# Reviewing a minibinder against a HicB family antitoxin

The target was a type II toxin-antitoxin system HicB family antitoxin from an Armatimonadota bacterium, possibly a single domain of it. Its site combined strands, a helix and nearby loops.

Target sequence: MTFTVVLVREEDGGYSVSVPALPGCFTQGDDLPEALRNSIEAIECHLESLHGHGDPIPSDVESCSVDVRHTREAVIYKVAVGAAQPKEVAVA

Starting binder, 75 residues: SKLSERSKKYLAFMLKELRKTHEDTPEYRKLAKIFEEILENNEASAAIYEQIREIFKKMGIPDATLDQAFYYLSR

Predicted complex (target, then binder):
Amino acid sequence: MTFTVVLVREEDGGYSVSVPALPGCFTQGDDLPEALRNSIEAIECHLESLHGHGDPIPSDVESCSVDVRHTREAVIYKVAVGAAQPKEVAVA
Amino acid sequence: SKLSERSKKYLAFMLKELRKTHEDTPEYRKLAKIFEEILENNEASAAIYEQIREIFKKMGIPDATLDQAFYYLSR
Repeated sequence: MTFTVVLVREEDGGYSVSVPALPGCFTQGDDLPEALRNSIEAIECHLESLHGHGDPIPSDVESCSVDVRHTREAVIYKVAVGAAQPKEVAVA
Repeated sequence: SKLSERSKKYLAFMLKELRKTHEDTPEYRKLAKIFEEILENNEASAAIYEQIREIFKKMGIPDATLDQAFYYLSR
């Protein structure tokens, strides 16, 4: 499955990451590759939390709004998750 | 248990984000002190996780964010 991630350049450097389909799922990285790797891990953590609580896993958004008033750069990626989800083994 | 460099970066980032909306609150000051100690000592205990949990609830921080913070602190 894939999720849209929004990466916003911070004034002090690096990127802050949010996931529109998963409110409250955020992370950061010191450069774009690190932020992307961290976003995959953060999404997997969030999905495990939803699964552990018996909550439904939402579908990715079809569109999202990005506030760029306070940043030099905003980047949008779709990241693939699920191929590395170990919770398939731990079906309780 | 020792914290990874990634976990320490995440904690510092979270304090920075929370300062934007909770600056000068008693709960933020408690949280900042706890996070600073974790970063300085390079470790967090289960008792520390529970303290953070209670502070997050009082600050109104969403459950998903709380679970993610615990994930980073446990790794």

The binder's first helix faced the target's strands around Phe26, and its fourth helix followed the target's helix from Glu41 to His53. All structures and binding changes here were computed, and none was checked by experiment. Each mutant carried swaps in the binder and was compared with the working design, the best so far.

## Tyrosine 10 to isoleucine, phenylalanine 13 to threonine

These first-helix swaps gave a large predicted gain and entered the working design. Ile10 rested against target Thr27, which tyrosine had only grazed. Thr13 kept target Ser16 and Gln28 but left Phe26 and Thr27. Binder Arg6 and Tyr72 gained hydrogen bonds to target Asn38 and Glu41 respectively, so smaller side chains may have let the helices settle better.

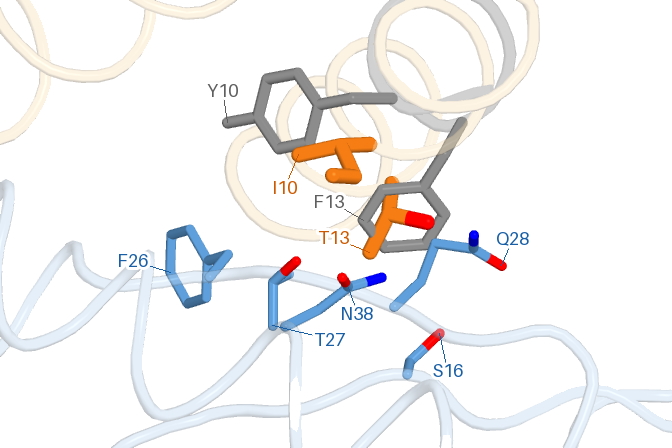
Phenylalanine 13 to threonine and tyrosine 10 to isoleucine (old gray, new orange) beside target Ser16, Phe26 and Gln28 (blue). Throughout, dashed lines are the polar contacts of just the one model drawn; the description keeps to bonds found in a majority of the models.

## Alanine 64 to glutamine, threonine 65 to tyrosine, aspartate 67 to glutamine

The calculation strongly disfavored this fourth-helix mutant and could not place it reliably. Ala64 had touched target His46 and Leu50, Thr65 had hydrogen-bonded to Gly24's backbone, and Asp67 to Ser49 and His53. Larger replacements may have crowded this stretch.

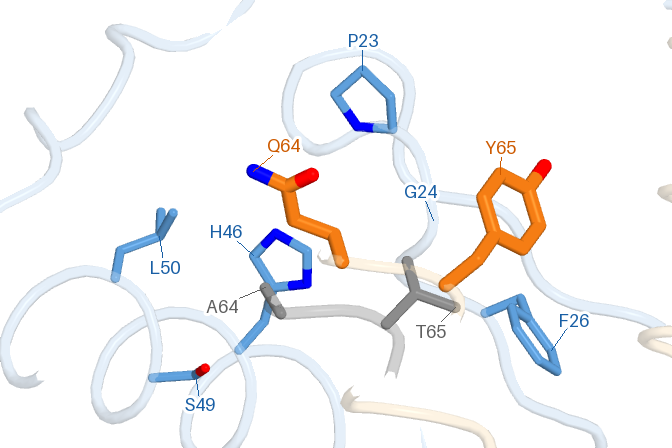
Threonine 65 to tyrosine and alanine 64 to glutamine near target Gly24, His46 and Leu50.

## Aspartate 63 to leucine, glutamine 68 to tyrosine, tyrosine 72 to arginine

This mutant was a much poorer predicted binder. Leu63 still touched target His53. Tyr68 traded a hydrogen bond to target Phe26's backbone for one to Thr27. Arg72 formed a salt bridge with target Glu41, while binder Arg6 left Glu41 and Asn38 for Glu34, suggesting that the arginines competed.

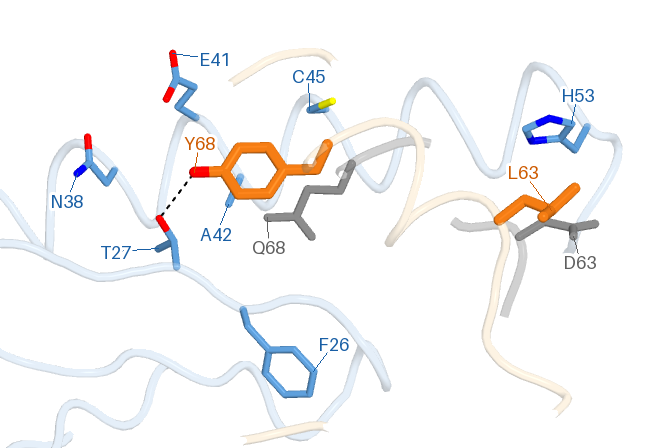
Glutamine 68 to tyrosine and aspartate 63 to leucine near target Thr27, Cys45 and His53.

## Arginine 6 to lysine, aspartate 63 to isoleucine, alanine 64 to proline

A predicted gain made this the working design. Lys6 preserved arginine's bonds to target Asn38 and Glu41, and Ile63 stayed against His53. Pro64 added target Ser49 to alanine's contacts, though binder Asp67 lost its bond to His53. Compact nonpolar side chains may suit this end of the site.

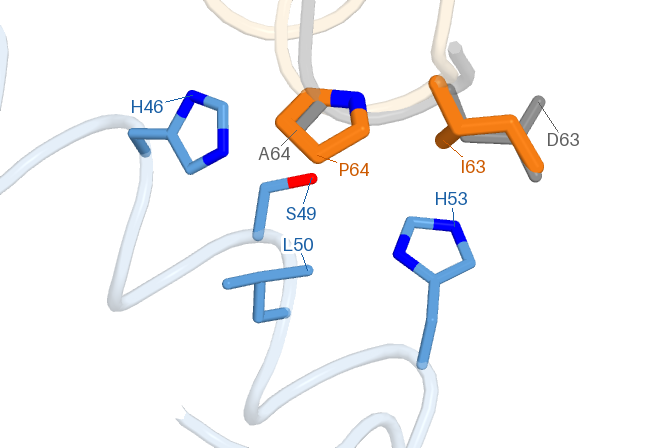
Alanine 64 to proline and aspartate 63 to isoleucine beside target His46, Leu50 and His53.

## Lysine 9 to histidine, aspartate 67 to isoleucine, glutamine 68 to tyrosine

The result was a large predicted loss, with no trustworthy model of the complex. Mostly neutral histidine was a weak substitute for Lys9's salt bridge to target Asp30, and isoleucine could not reproduce Asp67's hydrogen bond to Ser49. Tyrosine's part was unclear.

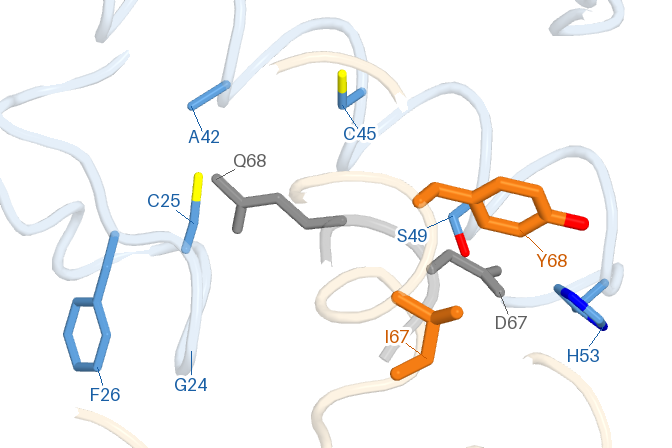
Glutamine 68 to tyrosine and aspartate 67 to isoleucine near target Cys45 and Ser49.

## Aspartate 67 to glutamate, glutamine 68 to tryptophan, tyrosine 71 to valine

These fourth-helix swaps were heavily disfavored by the calculation, leaving the binder's position uncertain. Valine removed Tyr71's hydroxyl, which had bonded to target Glu41. The other swaps added bulk near target Ser49 and Cys45, possibly too much.

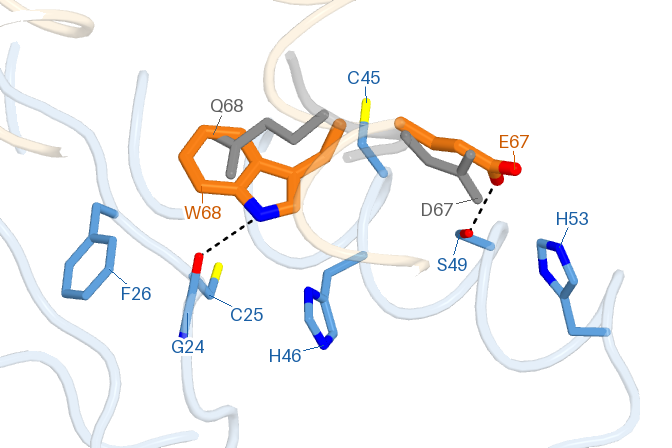
Glutamine 68 to tryptophan and aspartate 67 to glutamate near target Cys45 and Ser49.

## Lysine 6 to leucine, glutamate 17 to aspartate, arginine 75 to glutamate

A far poorer predicted binder resulted, without a dependable placement. Glu17 had leaned on target Phe26, while terminal Arg75 had no lasting partner. Leucine's inability to bond with target Asn38 and Glu41 was a plausible cause.

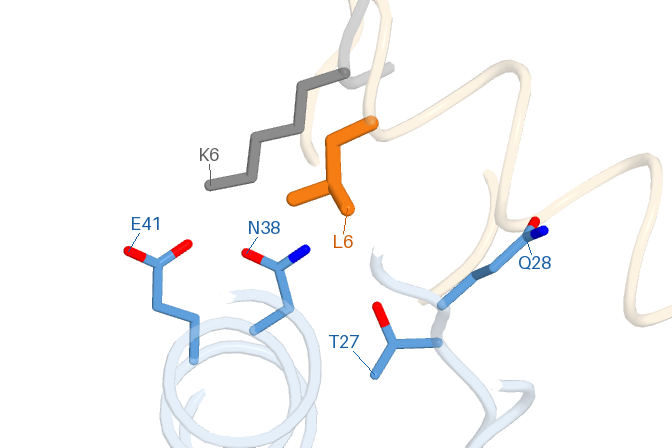
Lysine 6 to leucine near target Asn38 and Glu41.

## Proline 64 to tyrosine, tyrosine 72 to arginine

This pair brought a steep predicted loss and an unreliable model. Tyrosine may have been too large for proline's place among target His46, Ser49 and Leu50. Arginine again replaced a hydrogen-bonding partner of target Glu41.

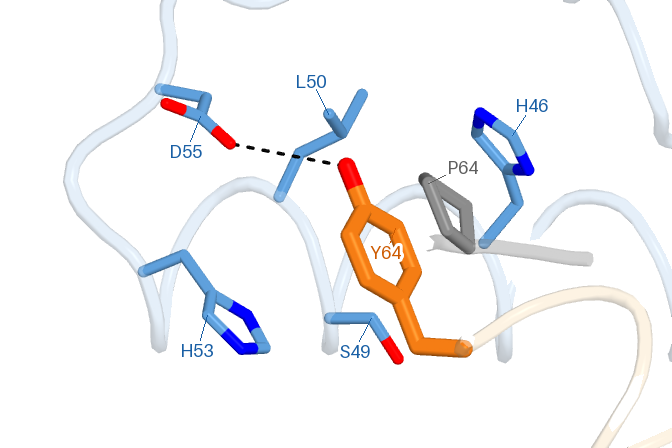
Proline 64 to tyrosine beside target His46, Ser49 and Leu50.

## Glutamine 68 to valine, arginine 75 to tyrosine

The calculation disfavored this mutant by a wide margin. Val68 touched target Cys45 and His46 but lost the hydrogen bond to Phe26's backbone. Position 75 stayed unengaged, suggesting that the missing polar group at 68 mattered more.

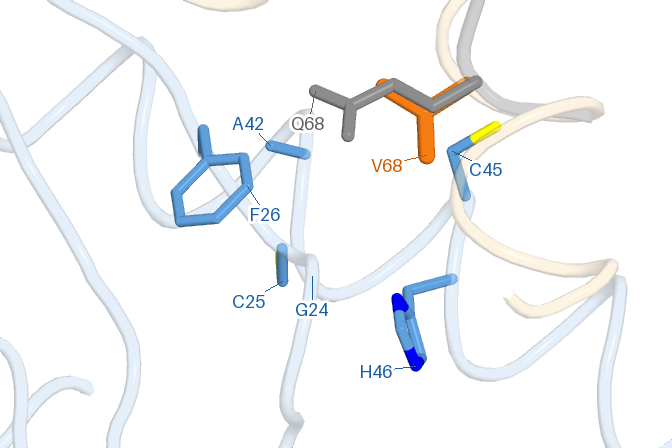
Glutamine 68 to valine near target Phe26, Cys45 and His46.

## Lysine 6 to arginine, lysine 16 to serine, leucine 18 to lysine

These first-helix swaps made a much poorer predicted binder that could not be positioned with confidence. Arginine had served at 6 before, and serine removed Lys16's salt bridge to target Glu10. Leu18 had only brushed target Phe26, so lysine there may instead have disturbed the binder's own core.

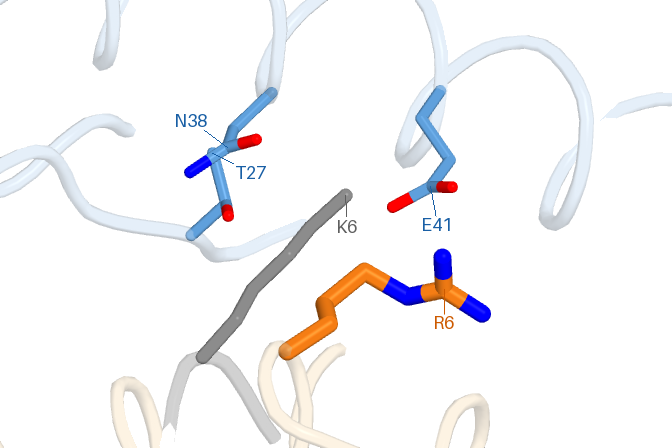
Lysine 6 to arginine, overlaid on the working design's pose, near target Asn38 and Glu41.

## Glutamate 17 to phenylalanine, threonine 21 to glutamate

The calculation favored this mutant, and both swaps were kept. Glutamate had touched only target Phe26, whereas Phe17 also covered Ser16, Val17 and Ser18. Position 21 had no stable contact before or after, so the ring's fit against the strands was the likelier explanation.

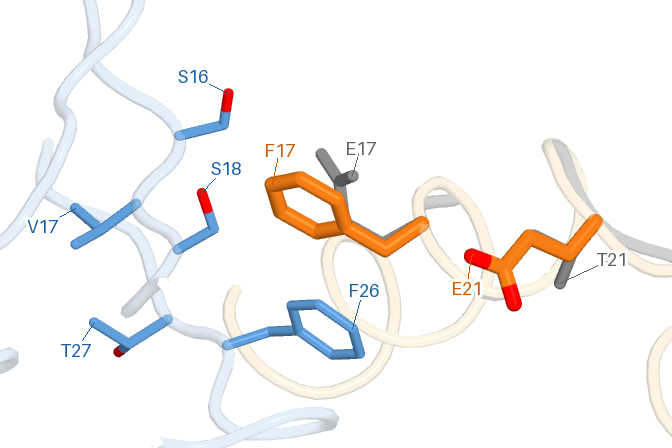
Glutamate 17 to phenylalanine and threonine 21 to glutamate, with target Ser16, Ser18 and Phe26.

## Phenylalanine 17 to glutamate, glutamine 68 to tyrosine

A large predicted loss followed. Glu17 gave up most of the ring's coverage and sat near the like charge of target Glu10. Tyr68 bonded to target Thr27, but binder Tyr71 lost its hydrogen bond to Glu41 and its contact with Cys45. Either helix could have been responsible.

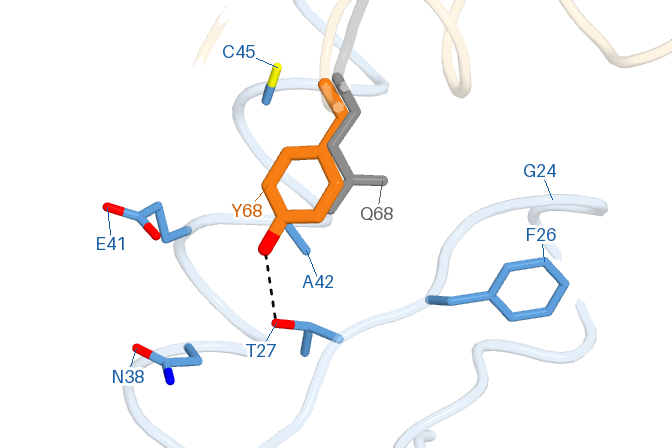
Glutamine 68 to tyrosine near target Thr27, Ala42 and Cys45.

## Phenylalanine 17 to tyrosine, threonine 65 to glutamine, aspartate 67 to methionine

This mutant was strongly disfavored, and its modelled placement was doubtful. Tyrosine added a hydroxyl to the ring facing the target's strands. The other swaps replaced the short partners of target Gly24 and Ser49, perhaps breaking those hydrogen bonds.

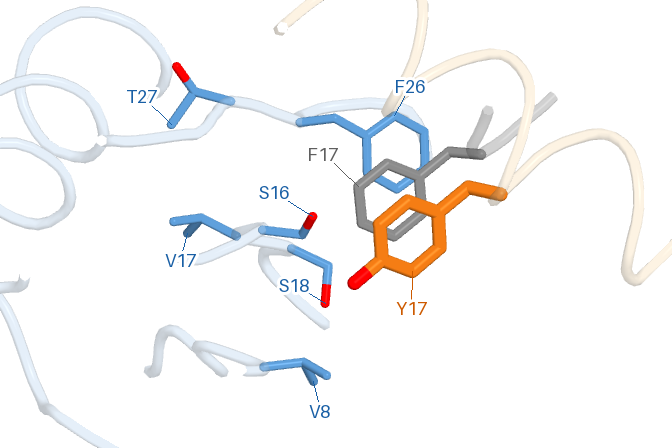
Phenylalanine 17 to tyrosine beside target Ser16, Ser18 and Phe26.

## Lysine 9 to alanine, isoleucine 10 to tryptophan, tyrosine 71 to phenylalanine

The predicted loss was large. Ala9 kept target Gln28 but lost the salt bridge to Asp30, and Phe71 let go of Glu41 and Cys45. Trp10 gained a hydrogen bond to target Phe26's backbone, apparently too little to compensate.

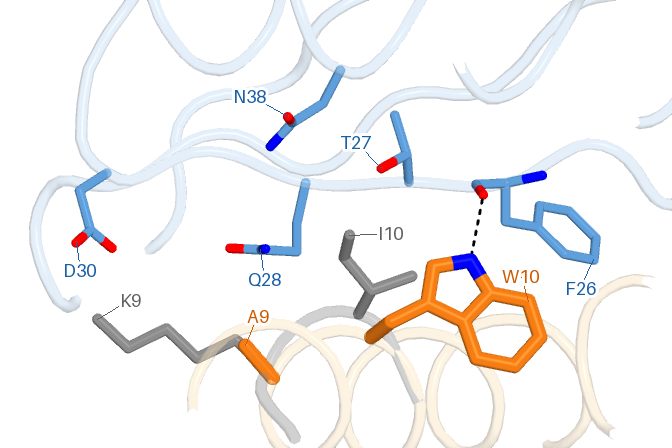
Isoleucine 10 to tryptophan and lysine 9 to alanine near target Phe26, Gln28 and Asp30.

## Lysine 6 to leucine, lysine 9 to glutamate

Replacing both lysines gave a far poorer predicted binder with no credible placement. They had paired with target Glu41 and Asp30, and Glu9 would probably be repelled by that acidic edge.

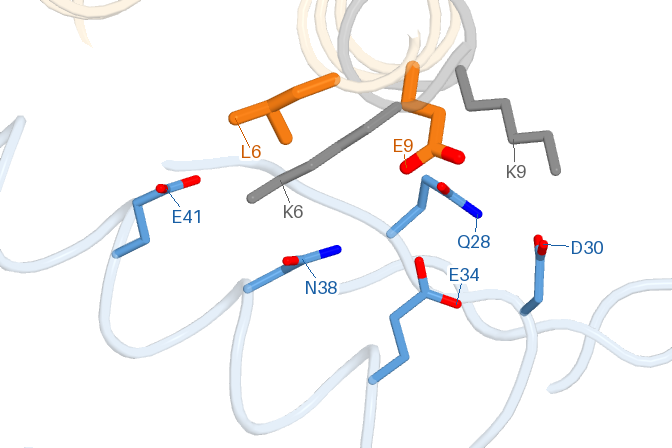
Lysine 9 to glutamate and lysine 6 to leucine, overlaid on the working design's pose, near target Asp30 and Glu41.

## Isoleucine 10 to glutamine, threonine 13 to leucine

The calculation heavily disfavored this pair. Gln10 gained a hydrogen bond to target Thr27, and Leu13 reached beyond Gln28 to Ser16 and Thr27. However, binder Phe17, Gln68 and Tyr72 each lost interactions, suggesting that longer side chains here unseated the helices.

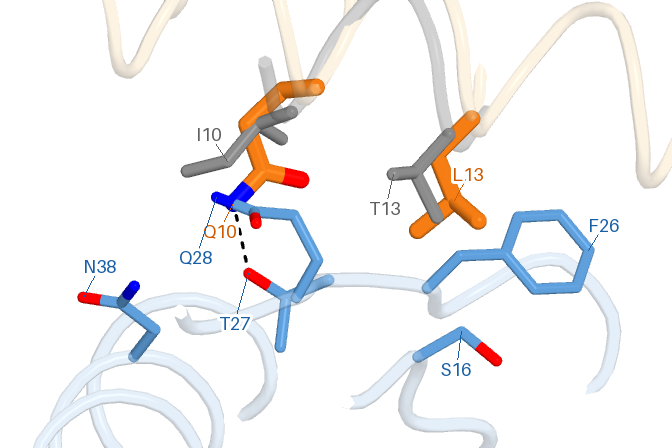
Threonine 13 to leucine and isoleucine 10 to glutamine near target Ser16, Thr27 and Gln28.

## Lysine 16 to arginine, glutamine 68 to tyrosine, tyrosine 72 to leucine

This mutant was a better predicted binder and became the working design. Tyr68 exchanged glutamine's bond to target Phe26's backbone for one to Thr27 and lay against Ala42 and Cys45. Arg16 and Leu72 gave up their predecessors' bonds to target Glu10 and Glu41. Tyr68 had made the same contacts in losing mutants, so those alone did not explain the gain. Leucine may have left it more room.

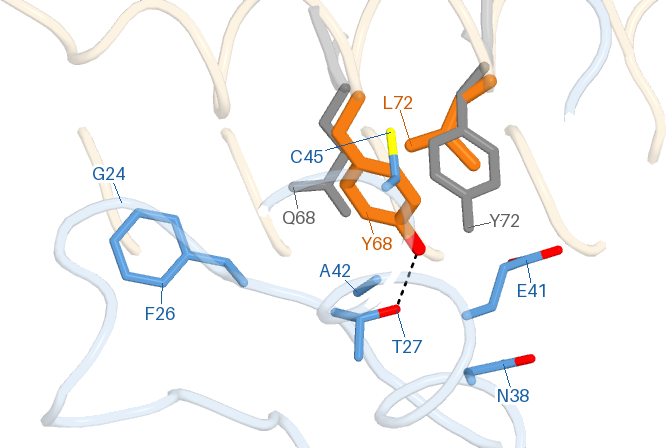
Glutamine 68 to tyrosine and tyrosine 72 to leucine near target Thr27, Glu41 and Cys45.

## What the target wanted

That mutant was the best overall, a large predicted gain over the start with a confidently modelled interface.

Final binder: SKLSEKSKKILATMLRFLRKEHEDTPEYRKLAKIFEEILENNEASAAIYEQIREIFKKMGIPIPTLDYAFYLLSR

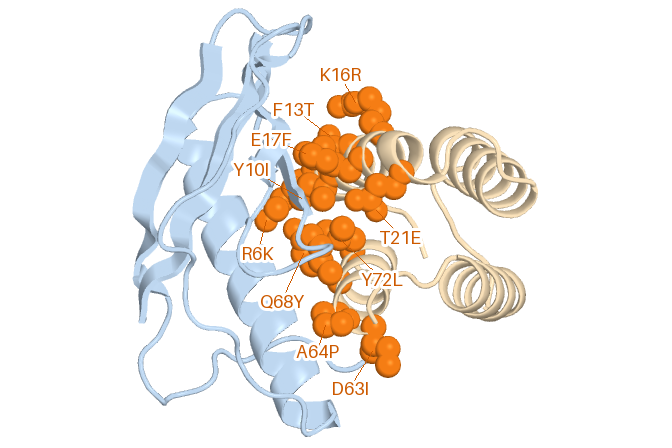
The final complex, with the target pale blue, the binder pale orange and changed side chains as orange spheres.

Because swaps came in groups, individual preferences remained inferences. On the binder's first helix, the predictions favored positive charges at 6 and 9 for target Glu41 and Asp30, compact residues at 10 and 13 near Thr27 and Gln28, and phenylalanine at 17 across the strands.

On the fourth helix, they favored Ile63 and Pro64 against the target's helix, with short polar Thr65 and Asp67 bonding to target Gly24 and Ser49. Tyr71 supplied a hydroxyl for target Glu41, while Tyr68 was favored only alongside Leu72 and Arg16.

The predictions argued against removing the charges at 6 and 9, enlarging 10, 13, 64, 65 or 67, putting arginine at 72, or stripping the polar group from 68 or 71.